The target is a YjgF-like protein from Coleophoma, possibly one domain of a longer chain. Its binding site is made of loops, notably a stretch rich in proline and alanine. The binder is a nanobody of 116 residues.

Target sequence: MSLPPSTPSIETFHPAGYPAAPPNMSHVVRAGNMVYTSGQIALDLNGCIPSGFEDQVTVALENLGRCLEAAEAKVSDIVHIRYYIVDFDPTLTTQPHNKYLLKFLNGHRPCCTLVPVPYLAKSEFKFEIEAVAAISV

Starting nanobody: EVQLQASGGGLVQAGGSLRLSCAASRSISLNDNVGWYRQAPGKQRELVASIVGTTNTEYPDSVKGRFAISRDNAENTVYLQMNSLKPEDTAVYYCNTMSLGFDFFWGQGTQVTVSS

Predicted structure:
Amino acid sequence: MSLPPSTPSIETFHPAGYPAAPPNMSHVVRAGNMVYTSGQIALDLNGCIPSGFEDQVTVALENLGRCLEAAEAKVSDIVHIRYYIVDFDPTLTTQPHNKYLLKFLNGHRPCCTLVPVPYLAKSEFKFEIEAVAAISV
Amino acid sequence: EVQLQASGGGLVQAGGSLRLSCAASRSISLNDNVGWYRQAPGKQRELVASIVGTTNTEYPDSVKGRFAISRDNAENTVYLQMNSLKPEDTAVYYCNTMSLGFDFFWGQGTQVTVSS
Repeated sequence: MSLPPSTPSIETFHPAGYPAAPPNMSHVVRAGNMVYTSGQIALDLNGCIPSGFEDQVTVALENLGRCLEAAEAKVSDIVHIRYYIVDFDPTLTTQPHNKYLLKFLNGHRPCCTLVPVPYLAKSEFKFEIEAVAAISV
Repeated sequence: EVQLQASGGGLVQAGGSLRLSCAASRSISLNDNVGWYRQAPGKQRELVASIVGTTNTEYPDSVKGRFAISRDNAENTVYLQMNSLKPEDTAVYYCNTMSLGFDFFWGQGTQVTVSS
């Protein structure tokens, strides 16, 4: 059994059906057994951005799922999620994103950080999410 | 808004070659990520090549070594050279640009048919 290389390979992936990433980034990168996604926003496969916040959460999570799948990671492999919300209202007793995030996680409990932000890359984007996952090699 | 038109498709026998062109209605920035995609009936579009600038290219394993993306110095036209074509390469081929600001556009496609 040979020793692994001292520098792990770094691979980029293009999720099926998904448009190319902006020129400064990849949608998803795998380094050894660790998978990193860029922040996923509510840009659907046809280039449309839903106007409703909950629809944006749904689309962003679908895109996150595509990124994980492209790198052969499952939702249960997620170590950390960080998500960003424009116009976040901490006084709500029920946050509108929660049911979609819980459904996506399907009982998985990764580390989580929520960051309220004034803007995302386009004024239409209201929700963005990134993930780090660890897969078995 | 950039309008994109792919052309150069056609019928070719397996093992043959084709060169596709993507003409843009305006100059495409060298900073934009320009991609070629294909869609076979009943399948999702898949990326087959992308380029940033003139030398920063990416290909999926299914076409690596057979397909080559390039763009001319005028930056209005992007090319896809397809060699060693297989029946599996039969699809409508599209080009697309993606800017740093998440503006992107699908062009009209061109049919490539590879006969055995």

Numbering runs sequentially along each chain and follows no antibody scheme. The site comprises target His14, Ala16 through Met25, His27, Gly39, Ile41, Leu43 through Gly47, Ala121, Lys122 and Phe125. All structures here are modelled, so read every effect on binding as a prediction, not a measurement. Each edit changes the binder, and each variant is compared with the parent sequence, the best design up to that point.

What happens on changing phenylalanine 104 to histidine in CDR3?

Prediction: The variant scores below the parent sequence and is dropped. Phe104 rests against target Pro19, Leu43, Asn46 and Gly47, whereas the histidine variant cannot be placed reliably. A more polar ring probably suits this largely nonpolar patch poorly.

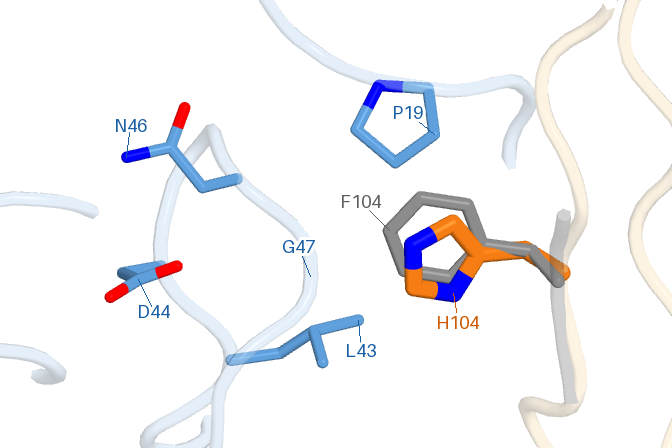
Phenylalanine 104 to histidine near target Pro19, Leu43 and Asn46, with the old side chain gray, the new one orange and target residues blue. Only one of the repeated predictions is pictured each time, with dashes for its possible hydrogen bonds; the text follows the consensus of the predictions, so the two can differ.

How does valine 52 to isoleucine in CDR2 fare alongside phenylalanine 102 to tryptophan in CDR3?

Prediction: The modelled interface improves, and this becomes the parent sequence. Ile52 keeps valine's contact with target Pro23. Trp102 retains target Pro22, Ile41 and Phe125, gives up Ala121, and reaches Met25, His27, Leu43 and Lys122. Binder Glu58 also gains a hydrogen bond to target His14. The larger ring plausibly covers more surface, though neither edit is tested alone.

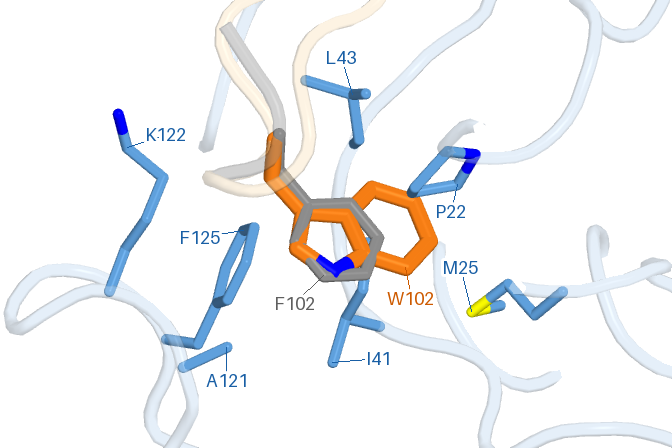
Phenylalanine 102 to tryptophan among target Pro22, Met25, Ile41 and Phe125.

What follows from asparagine 33 to threonine in CDR1?

Prediction: The edit is harmless but brings no gain, so Asn33 stays. Threonine keeps the hydrogen bond to the backbone of target Ala21 while losing contact with Pro23. Either small polar residue seems adequate here.

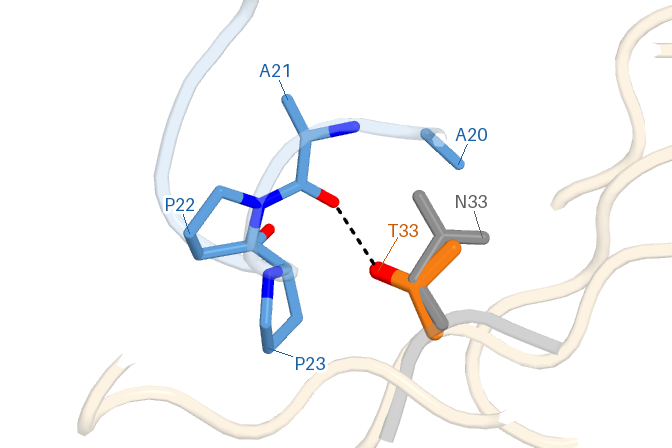
Asparagine 33 to threonine beside target Ala21 and Pro23.

What is the effect of phenylalanine 104 to leucine?

Prediction: Predicted affinity increases, and Leu104 is carried forward. Leucine still meets target Pro19, Leu43 and Gly47, though no longer Asn46, and binder framework Gln44 now touches target Gly17. The patch apparently needs no aromatic ring, and a compact hydrophobic side chain may settle in more easily.

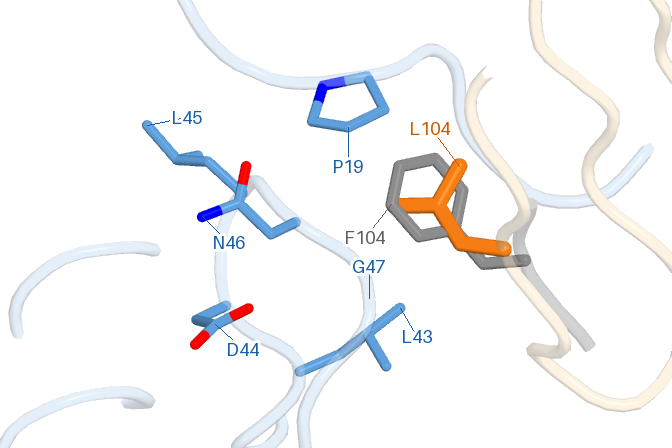
Phenylalanine 104 to leucine near target Pro19, Leu43 and Gly47.

What about asparagine 31 to tyrosine in CDR1 with aspartate 103 to leucine in CDR3?

Prediction: The calculation strongly disfavors the pair, which is discarded. In the parent sequence, Asn31 only grazes target Pro23, while Asp103 forms a salt bridge with target Lys122. The variant has no dependable binding position. Leucine cannot pair with a charge, but the added bulk of tyrosine could also be responsible.

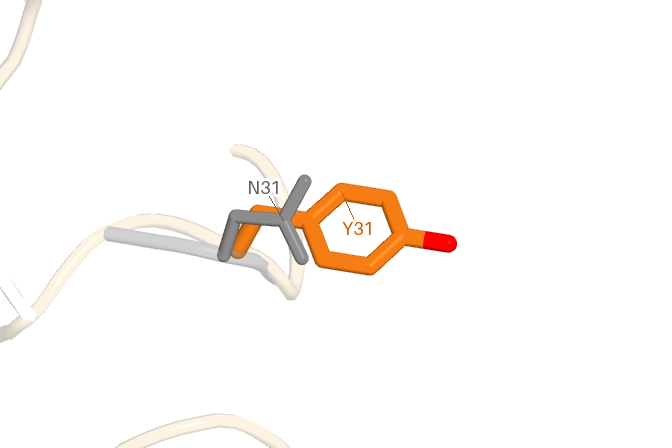
Asparagine 31 to tyrosine, with the variant overlaid on the earlier pose and no target residue near enough to draw.

How does the design respond to aspartate 32 to tyrosine in CDR1 plus glycine 101 to lysine in CDR3?

Prediction: It scores above the parent sequence and replaces it. Asp32 has no lasting contact with the target, and Tyr32 just brushes Pro23. Lys101, like the glycine, only skims target Lys122. Such faint contacts do not explain the gain or show which edit supplies it.

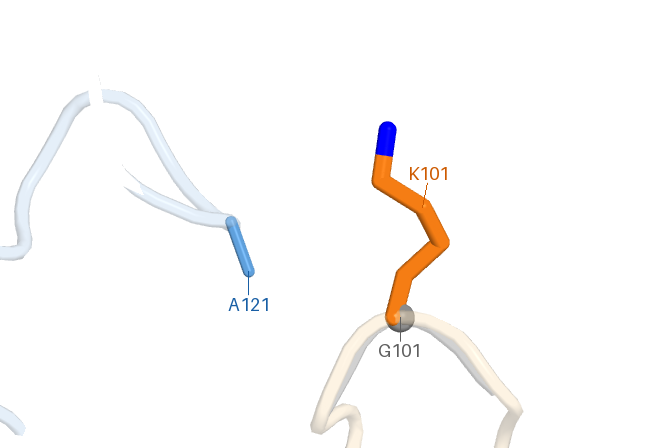
Glycine 101 to lysine near target Ala121.

What does asparagine 31 to aspartate do?

Prediction: Predicted affinity is essentially unchanged, and the parent sequence stands. Both residues only graze target Pro23, so the added charge probably sits too far out to matter.

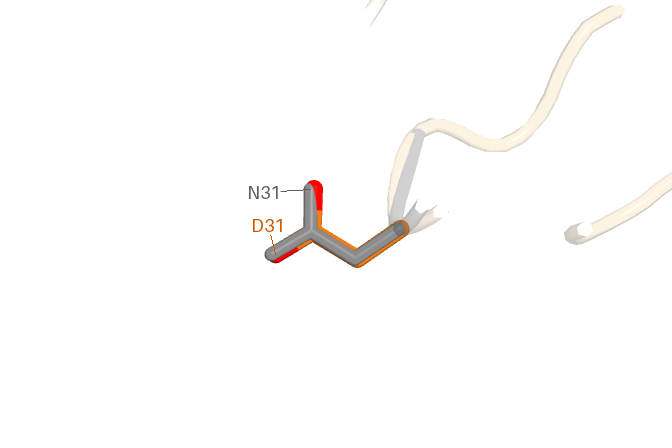
Asparagine 31 to aspartate, with no target residue close enough to show.

What comes of isoleucine 28 to leucine in CDR1 together with leucine 100 to threonine in CDR3?

Prediction: The variant scores level with the parent sequence and is not adopted. Position 28 makes no persistent target contact in either form. Thr100 lies against target Pro23 and Asn24 as leucine does, although binder Trp102 loses target Met25. Position 100 appears to tolerate a smaller, more polar residue.

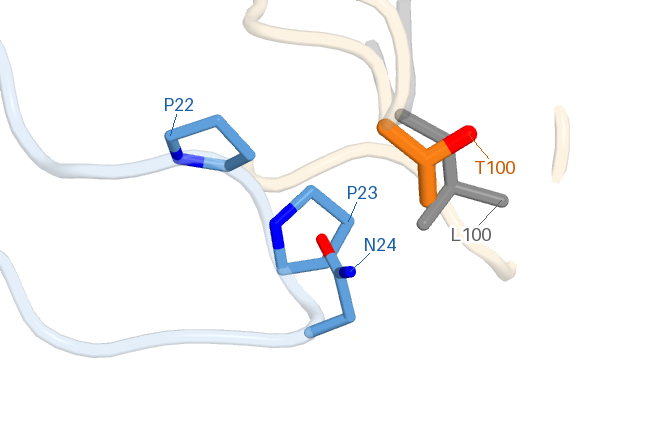
Leucine 100 to threonine beside target Pro23 and Asn24.

How do lysine 101 to serine and tryptophan 102 to phenylalanine fare together?

Prediction: The modelled interface deteriorates, so Lys101 and Trp102 remain. Serine skims target Lys122 just as lysine does. Phe102 keeps target Pro22, Met25, Ile41 and Phe125, trading His27 for Leu43 and Ala121. The result is consistent with a preference for the larger ring, but losing Lys101 may contribute.

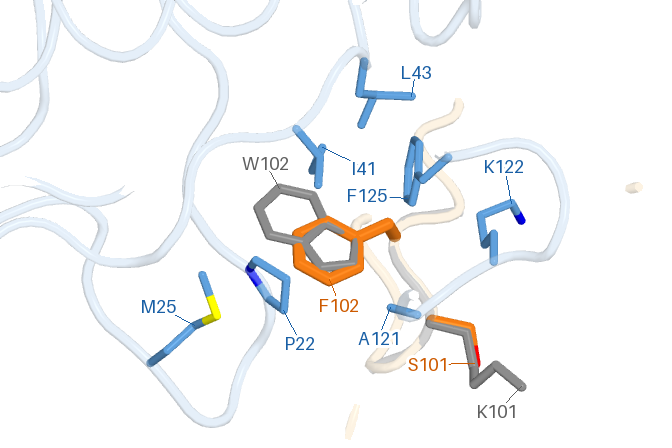
Tryptophan 102 to phenylalanine and lysine 101 to serine, with target Pro22, Met25, Ile41, Lys122 and Phe125.

What happens with glutamate 58 to tyrosine in CDR2 and asparagine 96 to serine in CDR3?

Prediction: Predicted affinity decreases sharply, and neither edit is kept. Tyr58 touches target Ala16 instead of hydrogen bonding to His14, and Ser96 loses asparagine's light contact with target Pro19. The nanobody moves, bringing its Tyr32, Asn33 and Leu47 against target Pro23, Ala20 and Gly17, respectively. However, Asn33 leaves Pro23, and framework Tyr37 loses both target Pro19 and its hydrogen bond to the Ala20 backbone. The new contacts seem a poor exchange for those anchors.

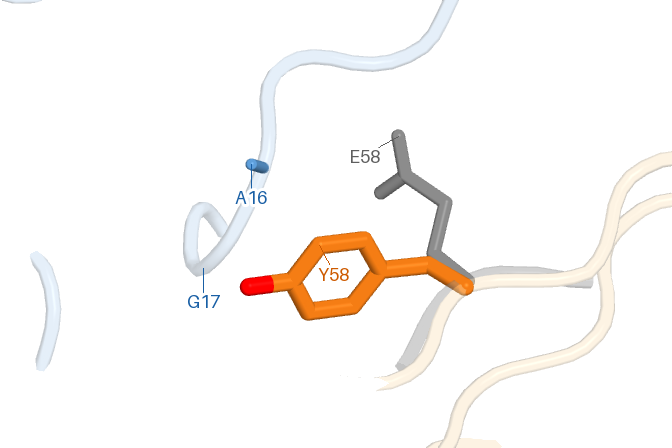
Glutamate 58 to tyrosine near target Ala16 and Gly17, with the old binder overlaid on the new pose.

What is the effect of asparagine 33 to tyrosine?

Prediction: This edit is very harmful in the calculation and is rejected. Tyr33 leans on target Ala20, giving up the hydrogen bond to the Ala21 backbone and the contact with Pro23. Binder Tyr37 also loses target Pro19. Since threonine is tolerated, the likely problem is a ring too large to sit close and bond to the backbone.

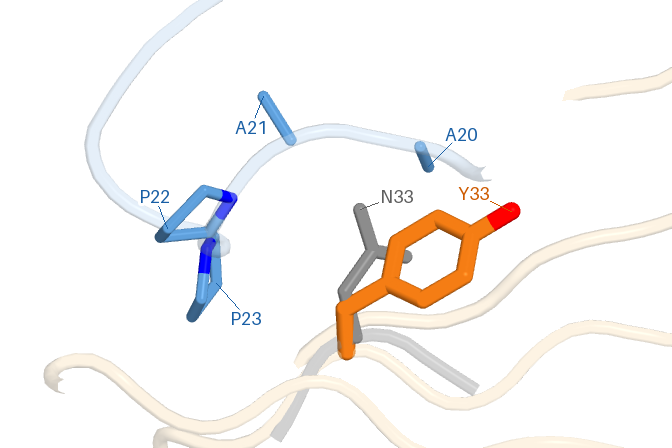
Asparagine 33 to tyrosine along target Ala20 to Pro23.

What about leucine 100 to methionine combined with leucine 104 to aspartate?

Prediction: The variant scores far below the parent sequence and is set aside. The original leucines cover target Pro23 and Asn24 from position 100, and Pro19, Leu43 and Gly47 from position 104. With both replaced, no reliable complex emerges. Aspartate is the likelier cause, since burying a charge against nonpolar groups is costly, but the edits are not separated.

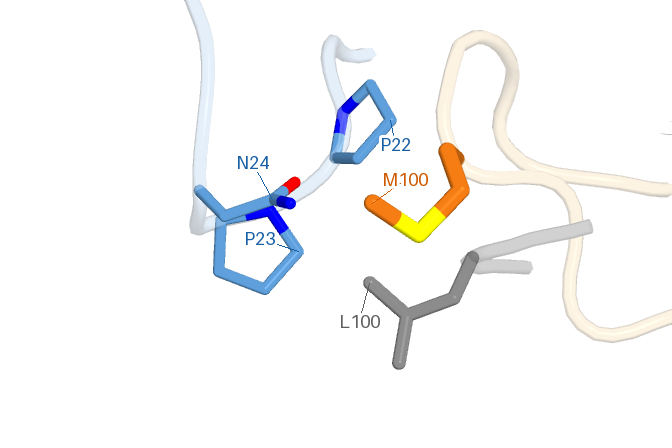
Leucine 100 to methionine beside target Pro22, Pro23 and Asn24.

What follows from glutamate 58 to aspartate with serine 99 to glycine in CDR3?

Prediction: The calculation has no real preference, so the parent sequence is retained. The shorter acid still hydrogen bonds to target His14, and Gly99 brushes target Pro22 and Pro23 as serine does. The salt bridge from binder Asp103 to target Lys122 disappears without a net penalty, suggesting it is not essential.

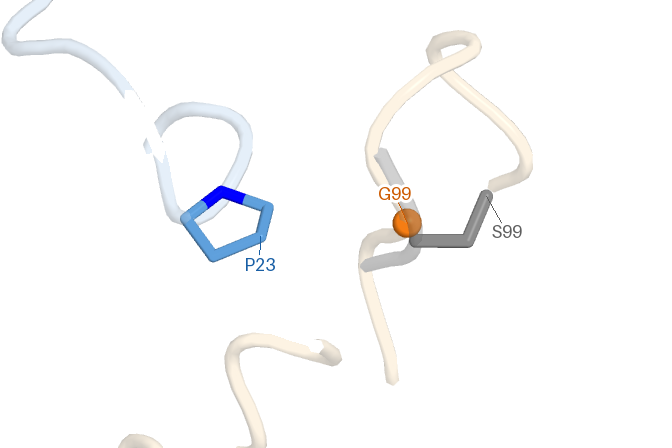
Serine 99 to glycine near target Pro23.

How does isoleucine 52 to leucine fare with serine 99 to leucine?

Prediction: The pair is heavily disfavored and goes no further. Ile52 rests on target Pro23 and Ser99 lightly touches Pro22 and Pro23, but the variant cannot be positioned with confidence. Leucine may crowd the prolines from position 99, or its different branching may fit poorly at 52.

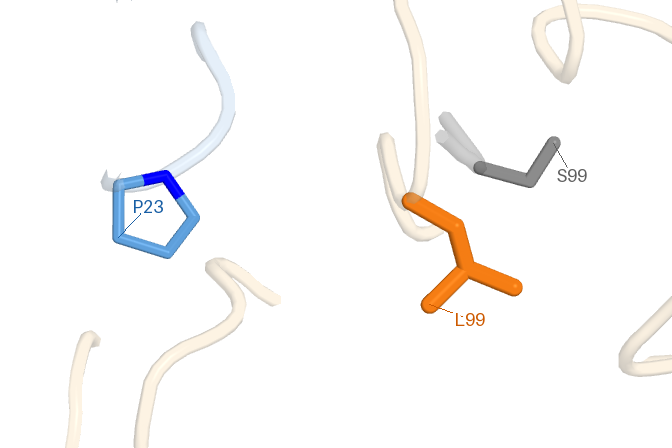
Serine 99 to leucine near target Pro23.

What comes of asparagine 33 to tryptophan plus leucine 100 to methionine?

Prediction: Predicted affinity decreases, and the parent sequence stays. Met100 preserves contact with target Pro23 and Asn24, but Trp33 lies on Pro19 and Ala20, abandoning Pro23 and the Ala21 hydrogen bond. The nanobody repositions, and its Tyr32 meets target Ala20 and Ala21 and takes over that bond. Binder Tyr37 loses Pro19 and its bond to Ala20, while binder Gln44 leaves Gly17. Bulk at position 33 again seems the likely problem.

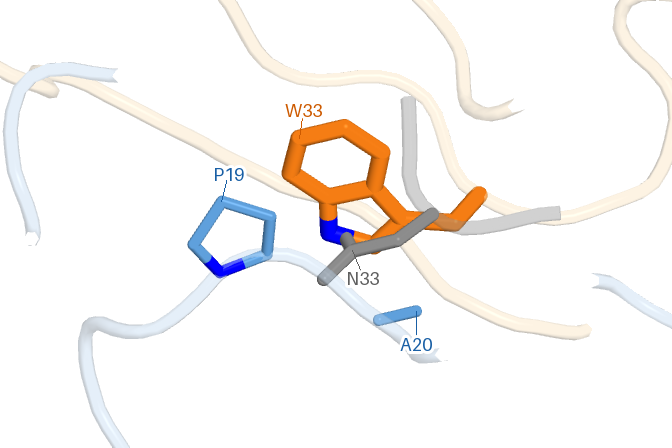
Asparagine 33 to tryptophan near target Pro19 and Ala20, with the old binder overlaid on the new pose.

What happens with leucine 100 to isoleucine and leucine 104 to tryptophan?

Prediction: The modelled interface deteriorates greatly, and both edits are dropped. Ile100 keeps target Pro23 and Asn24. Trp104 adds target Leu45 to leucine's contacts, and binder Trp102 gains target Lys122. However, binder framework Trp106 loses its hydrogen bond to the backbone of target Leu45 and its contact with Asn46. The large ring at 104 may displace this neighbor.

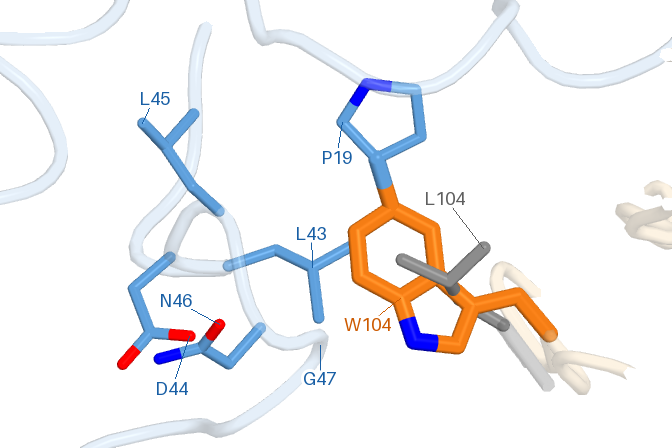
Leucine 104 to tryptophan among target Pro19, Leu43, Leu45 and Asn46.

The best design overall carries aspartate 32 to tyrosine, valine 52 to isoleucine, glycine 101 to lysine, phenylalanine 102 to tryptophan and phenylalanine 104 to leucine. It scores far above the starting nanobody, and its predicted interface is moderately confident.

Final nanobody: EVQLQASGGGLVQAGGSLRLSCAASRSISLNYNVGWYRQAPGKQRELVASIIGTTNTEYPDSVKGRFAISRDNAENTVYLQMNSLKPEDTAVYYCNTMSLKWDLFWGQGTQVTVSS

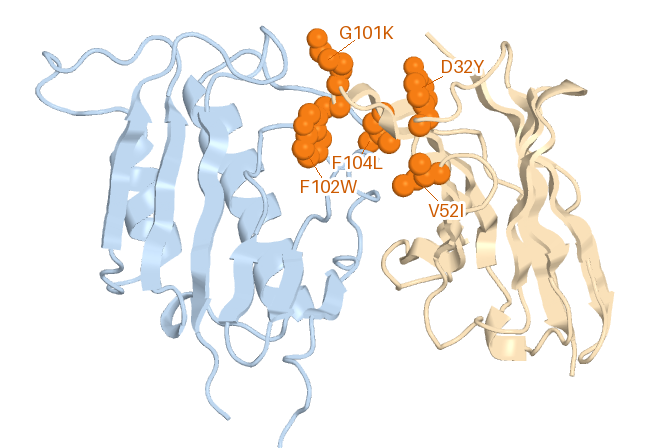
The whole final complex, with the target pale blue, the binder pale orange and side chains that differ from the start as orange spheres.

The predictions favor hydrophobic side chains of well-matched size against this target's loops. Binder position 104 does best with leucine against target Pro19, Leu43 and Gly47, the only gain traced to a single edit. Position 102 appears to suit tryptophan against target Pro22, Met25, His27, Ile41 and Phe125. Binder Ile52, Met98 and Leu100 cover the target's Pro22 to Asn24 stretch, with some latitude at 100.

Around this core, the predictions favor preserving hydrogen bonds: a small polar residue at binder position 33 for the target's Ala21 backbone, an acid at 58 for His14, and framework Tyr37, Arg45 and Trp106 for the backbones of Ala20, Gly17 and Leu45. They argue against aromatic rings at 33 and histidine at 104. On the weaker evidence of paired edits, they also discourage aspartate or tryptophan at 104, tyrosine at 58, and leucine at 99 or 103. Added contacts are not expected to help when they cost the binder its hold on the target's backbone.